# Nanobody variants against a UPF0033 domain-containing protein

The target is a UPF0033 domain-containing protein from Sutterellaceae.

Target sequence: MLDLRGMACPLPVLRTKKALAKKAAGDVVEVLTDDPHAVPDIRLFCEQSGHILVAQEMQADGKTTKHVVKHRP

Starting nanobody, numbered sequentially: QVQLQESGGGLEQPGGSLRLSCATSGVIGEIVRMGWYRQAPGKQRELVATFTIIGRTDYADFVEGRFTISRDNAKNTVYLQMNGLRPEDTAVYYCHASELDEELDTMTDYWGQGTQVTVSS

All structures are computer models, and every effect on binding is predicted from them rather than measured.

## Round 1: T52N + I54Y

T52N + I54Y is predicted to be very harmful. In the starting nanobody's CDR2, T52 rests on target P10, while I54 contacts target V13 and D41 and makes a backbone hydrogen bond to Q48. The variant has no reliable bound model, so its contacts are unknown.

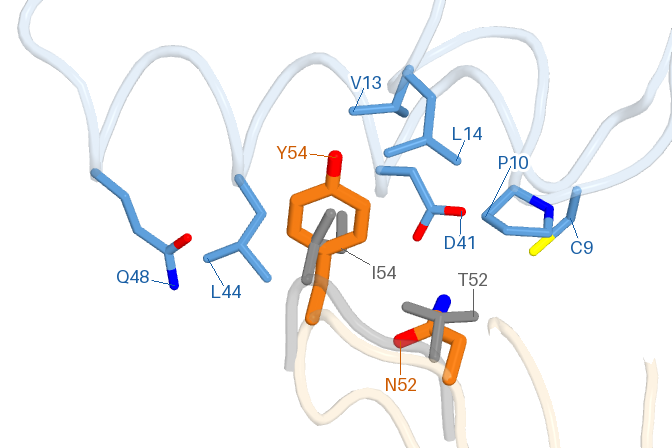
T52N and I54Y near target P10, V13, D41 and Q48, with old side chains gray, new ones orange and target residues blue. Only one of the repeated predictions is pictured each time, with dashes for its possible hydrogen bonds; the text follows the consensus of the predictions, so the two can differ.

## Round 2: R56I + L100Y

The predicted effect of R56I + L100Y is strongly negative. R56 in CDR2 lies against target P40, D41 and L44, forming a salt bridge with D41, and L100 in CDR3 touches target L11. Isoleucine cannot supply that salt bridge, but with no dependable pose, either change could be responsible.

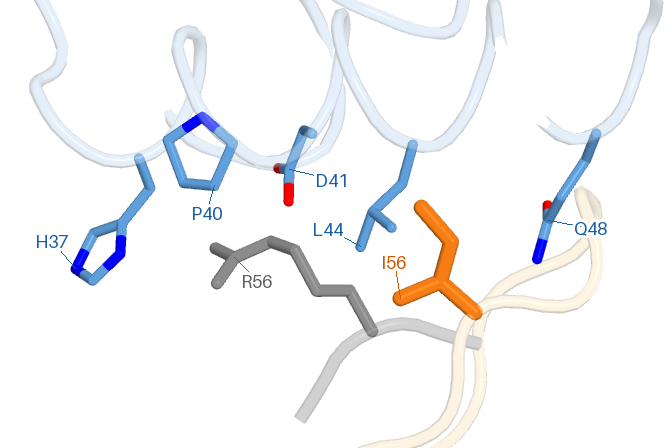
R56I beside target P40, D41 and L44.

## Round 3: R33T + R56L

R33T + R56L is expected to hurt badly, and its placement is uncertain. It shortens the CDR1 side chain that meets target P10 and again removes the charged partner of target D41.

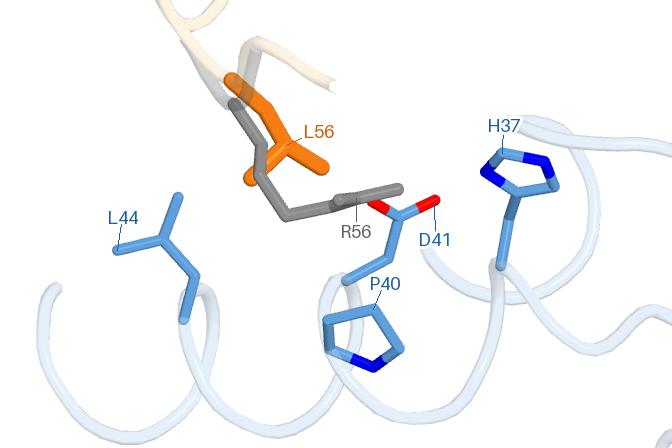
R56L, laid onto the earlier design's pose, near target P40, D41 and L44.

## Round 4: I54V + D58G

Predicted affinity is far lower with I54V + D58G, which yields no trustworthy complex. Valine may reach target V13 less well, and glycine lacks the side chain with which D58 in CDR2 contacts and hydrogen-bonds to target H37.

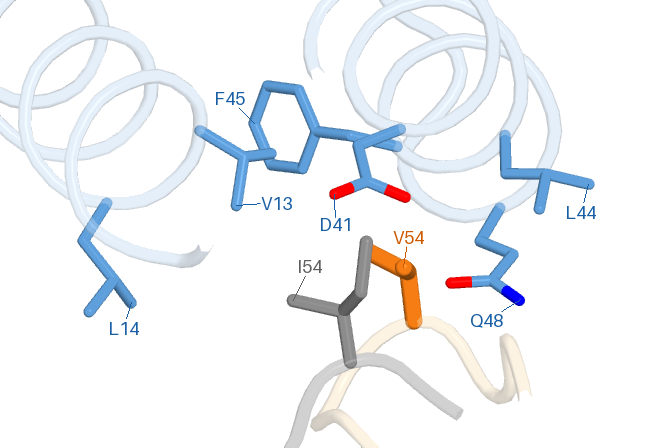
I54V among target V13, D41, L44 and Q48.

## Round 5: I53V + D105F

I53V + D105F is predicted to be helpful. V53 in CDR2 keeps the isoleucine's contact with target L14. In CDR3, D105 gives up a salt bridge with target R15, and F105 instead covers L11, L14 and R15. Binder M107 also gains target P10. Burying this largely nonpolar helical patch plausibly outweighs the lost charge pair, although neither change is tested alone. Both enter the working design.

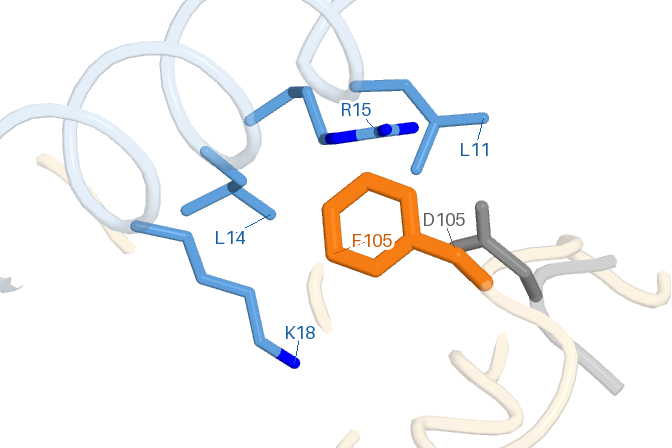
D105F beside target L11, L14 and R15.

## Round 6: I54D + F105L

With I54D + F105L, the nanobody is expected to be a much weaker binder. No convincing pose emerges. Aspartate would put a negative charge near target D41, and leucine offers target L11, L14 and R15 less surface than the ring does.

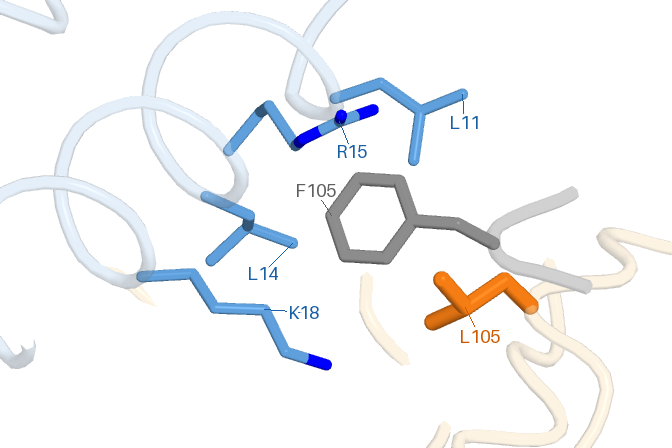
F105L, laid onto the earlier design's pose, near target L11, L14 and R15.

## Round 7: F105V + M107L

The predicted effect of F105V + M107L is negative. V105 only grazes target L11 and R15 and loses L14, while L107 keeps target L11 but loses P10. Elsewhere, binder L100 gains target L11, and binder L104 gains target K18 and a backbone hydrogen bond to R15, apparently without making up the loss.

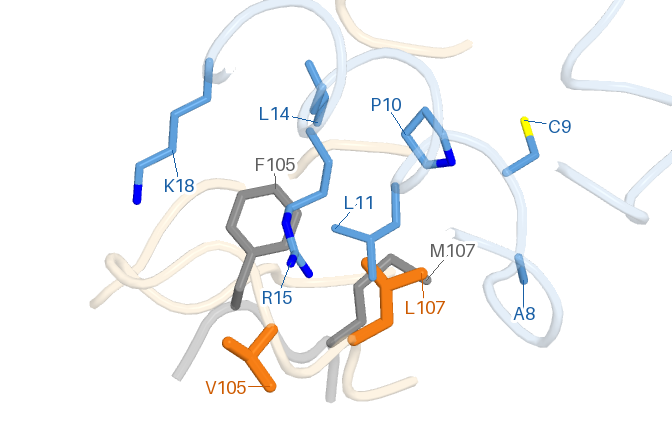
F105V and M107L near target P10, L11, L14 and R15.

## Round 8: T52D + V53I

T52D + V53I is expected to hurt severely, leaving the binding geometry unresolved. I53 already contacted target L14 in the starting design, so the likelier cause is the charge that D52 would bring to the nonpolar ring of target P10.

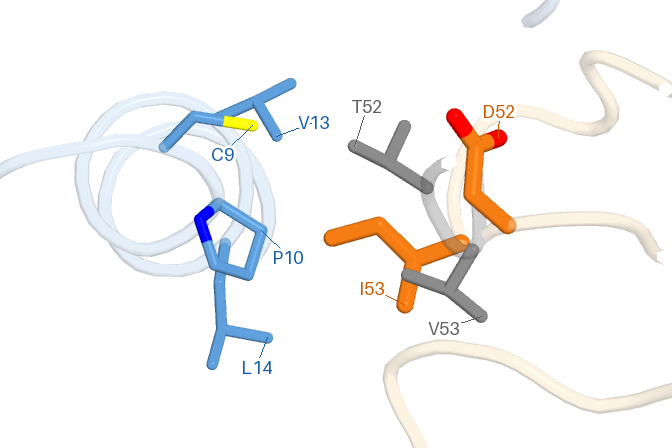
T52D and V53I near target P10 and L14.

## Round 9: L100N + F105M

Predicted affinity is lower for L100N + F105M. L100 only brushes target L11 and L14 in the working design, and N100 just brushes L11. M105 keeps target R15 but loses both leucines, suggesting that a slender, flexible chain covers this patch poorly.

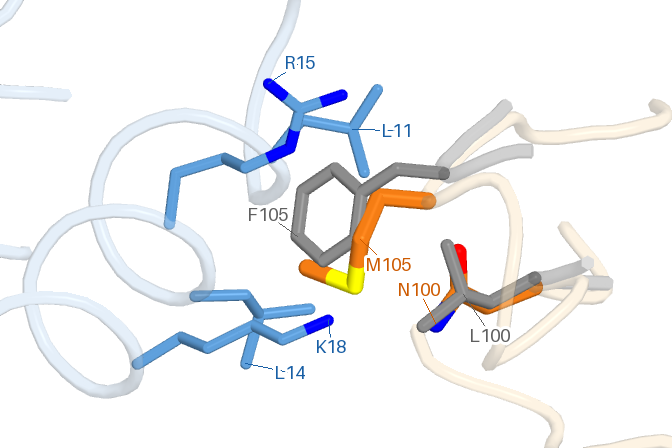
L100N and F105M beside target L11, L14 and R15.

## Round 10: I54K + F105L

I54K + F105L is predicted to be highly harmful and gives no reliable pose. Lysine could in principle pair with target D41, but it replaces a branched hydrocarbon next to target V13. The simultaneous loss of the F105 ring obscures its effect.

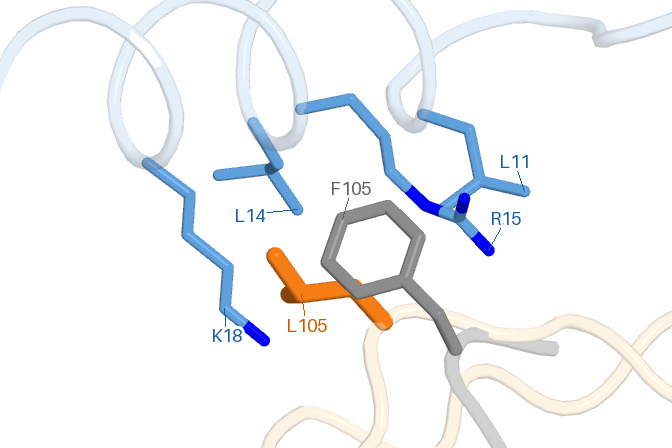
F105L near target L11, L14 and R15.

## Round 11: T52L + D58F

T52L + D58F is expected to help greatly. L52 keeps target P10 and adds C9. Where D58 now makes only marginal contact with target H37, F58 sits against both H37 and C9. Binder R33 gains a hydrogen bond to the target C9 backbone and binder I54 gains target L44, while binder M107 loses target P10. The larger nonpolar side chains probably enclose the target's C9–P10 loop more fully. Both changes join I53V + D105F in the working design.

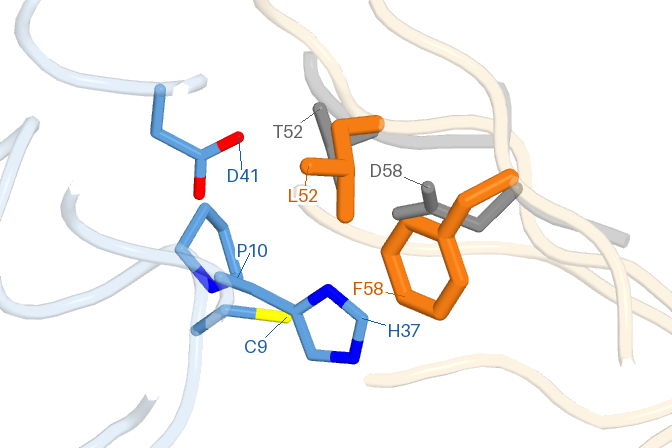
T52L and D58F around target C9, P10 and H37.

## Round 12: L52F + F58D

Predicted affinity is much lower after L52F + F58D. F52 still meets target C9 and P10, but D58 loses C9 and scarcely reaches H37. Binder R33 loses its hydrogen bond to target C9, and binder R56 loses a hydrogen bond to target H37 and its packing against D41, though binder M107 regains target P10. This suggests that F58 supports its neighbors, but crowding by F52 could also contribute.

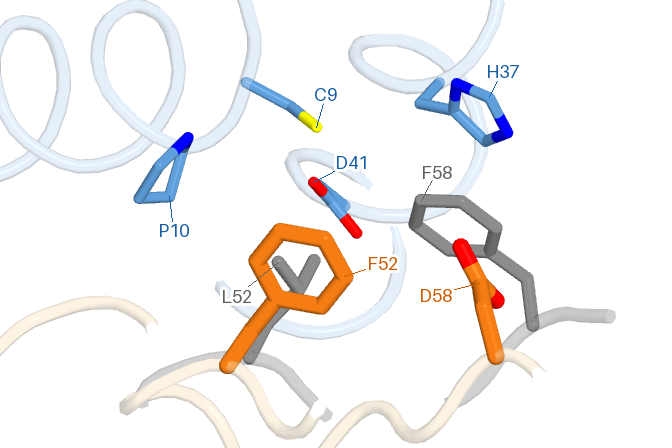
L52F and F58D near target C9, P10, H37 and D41.

## Round 13: L52P + F105L

The predicted effect of L52P + F105L is sharply negative, with no credible bound arrangement. Proline may distort CDR2 beside target C9 and P10, while leucine again replaces the ring over target L11, L14 and R15. All three variants carrying F105L fare very poorly, but each includes another change.

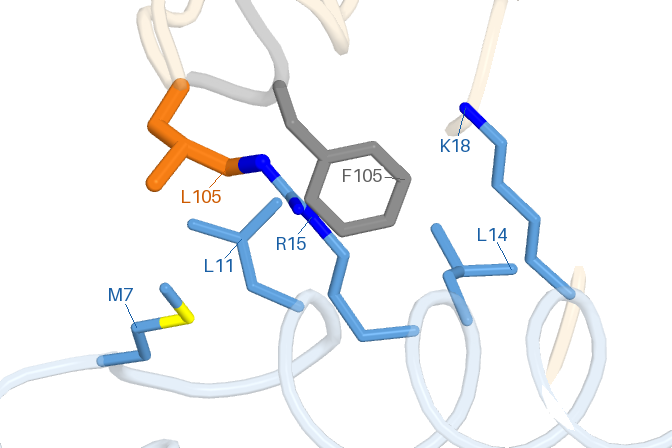
F105L beside target L11, L14 and R15.

## Round 14: F105W + T106L

F105W + T106L is predicted to be harmless, with no clear benefit. W105 keeps target L11, L14 and R15 and extends to K18. L106 loses the threonine's faint contact with target L11, while binder L100 gains contact there. The patch appears to accept a larger ring, but the working design retains F105 and T106.

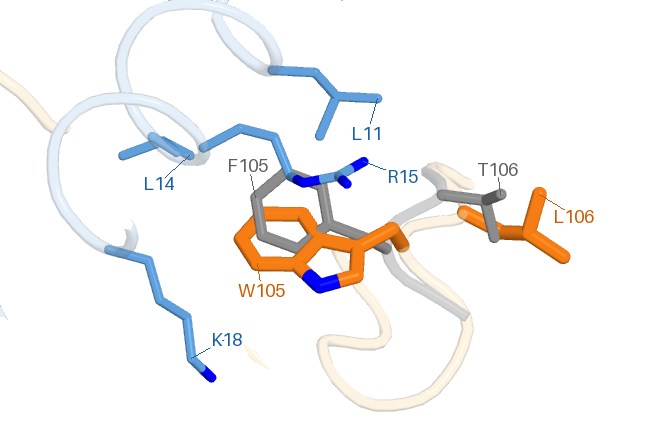
F105W and T106L near target L11, L14, R15 and K18.

## Round 15: E102P + F105I

The E102P + F105I variant is expected to be a far weaker binder. In CDR3, P102 loses the glutamate's slight contact with target K18, and I105 retains only a glancing contact with target L11. Binder M107 loses target L11 as binder L100 gains it, and binder L104 now contacts target R15 and makes a backbone hydrogen bond to it. Poor coverage of the helix probably matters, and proline may also constrain the loop.

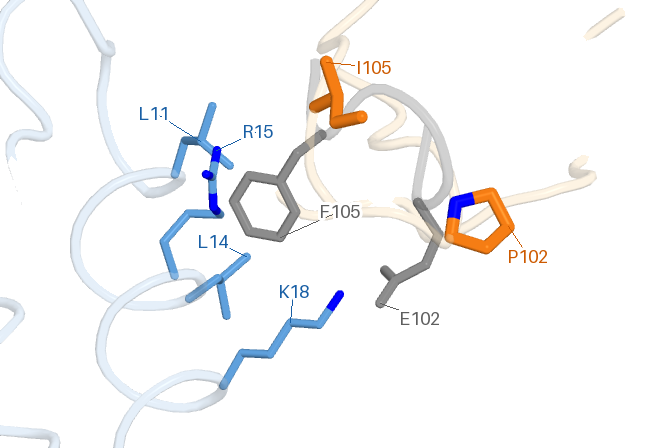
E102P and F105I beside target L11, L14, R15 and K18.

## Round 16: R33N + R56D

R33N + R56D is predicted to be severely harmful, and no pose can be assigned with confidence. Asparagine may be too short to replace R33's hydrogen bond to the target C9 backbone. R56 hydrogen-bonds to target H37 and pairs with D41, which an aspartate would probably repel.

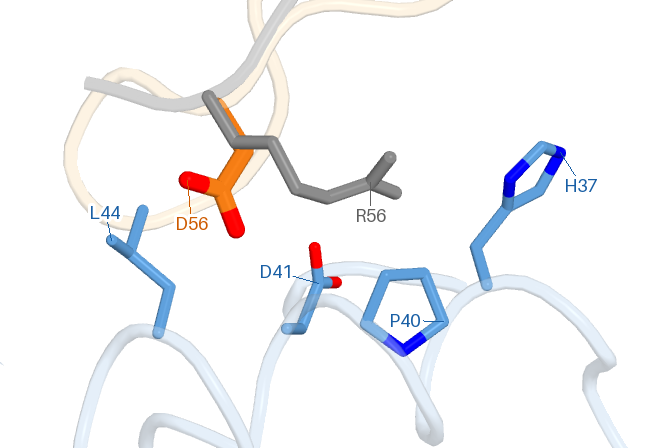
R56D, laid onto the earlier design's pose, near target H37, P40, D41 and L44.

## Final design: T52L + I53V + D58F + D105F

The best design comes from round 11. Its predicted affinity is far higher than that of the starting nanobody, and its interface is modelled with moderate confidence.

Final sequence: QVQLQESGGGLEQPGGSLRLSCATSGVIGEIVRMGWYRQAPGKQRELVATFLVIGRTFYADFVEGRFTISRDNAKNTVYLQMNGLRPEDTAVYYCHASELDEELFTMTDYWGQGTQVTVSS

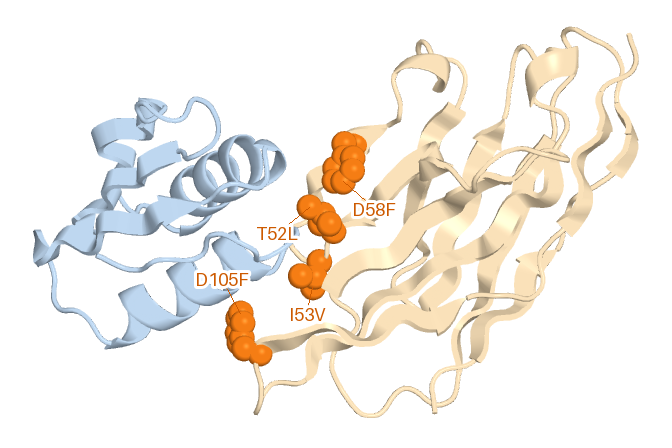
The final complex, with the target pale blue, the binder pale orange and side chains that differ from the start as orange spheres.

## What the predictions favor

Changes come in pairs throughout, so preferences at single positions are inferences.

The predictions favor nonpolar cover for the target's C9–P10 loop, with leucine at binder position 52 and phenylalanine at 58, which also reaches target H37. The helical patch of target L11, L14 and R15 is best matched by an aromatic ring at binder position 105, either phenylalanine or tryptophan. Binder V32 and V53 add contact with target L14, and binder M107 meets target A8 and L11.

Three original binder residues appear worth keeping. R33 hydrogen-bonds to the target C9 backbone. I54 fits against target V13, D41 and L44, with a backbone hydrogen bond to Q48. R56 supplies a positive charge for target D41 and a hydrogen bond to H37.

The predictions argue against asparagine, aspartate or proline at binder position 52, glycine or aspartate at 58, aliphatic replacements for F105, and the substitutions tried at R33, I54 and R56.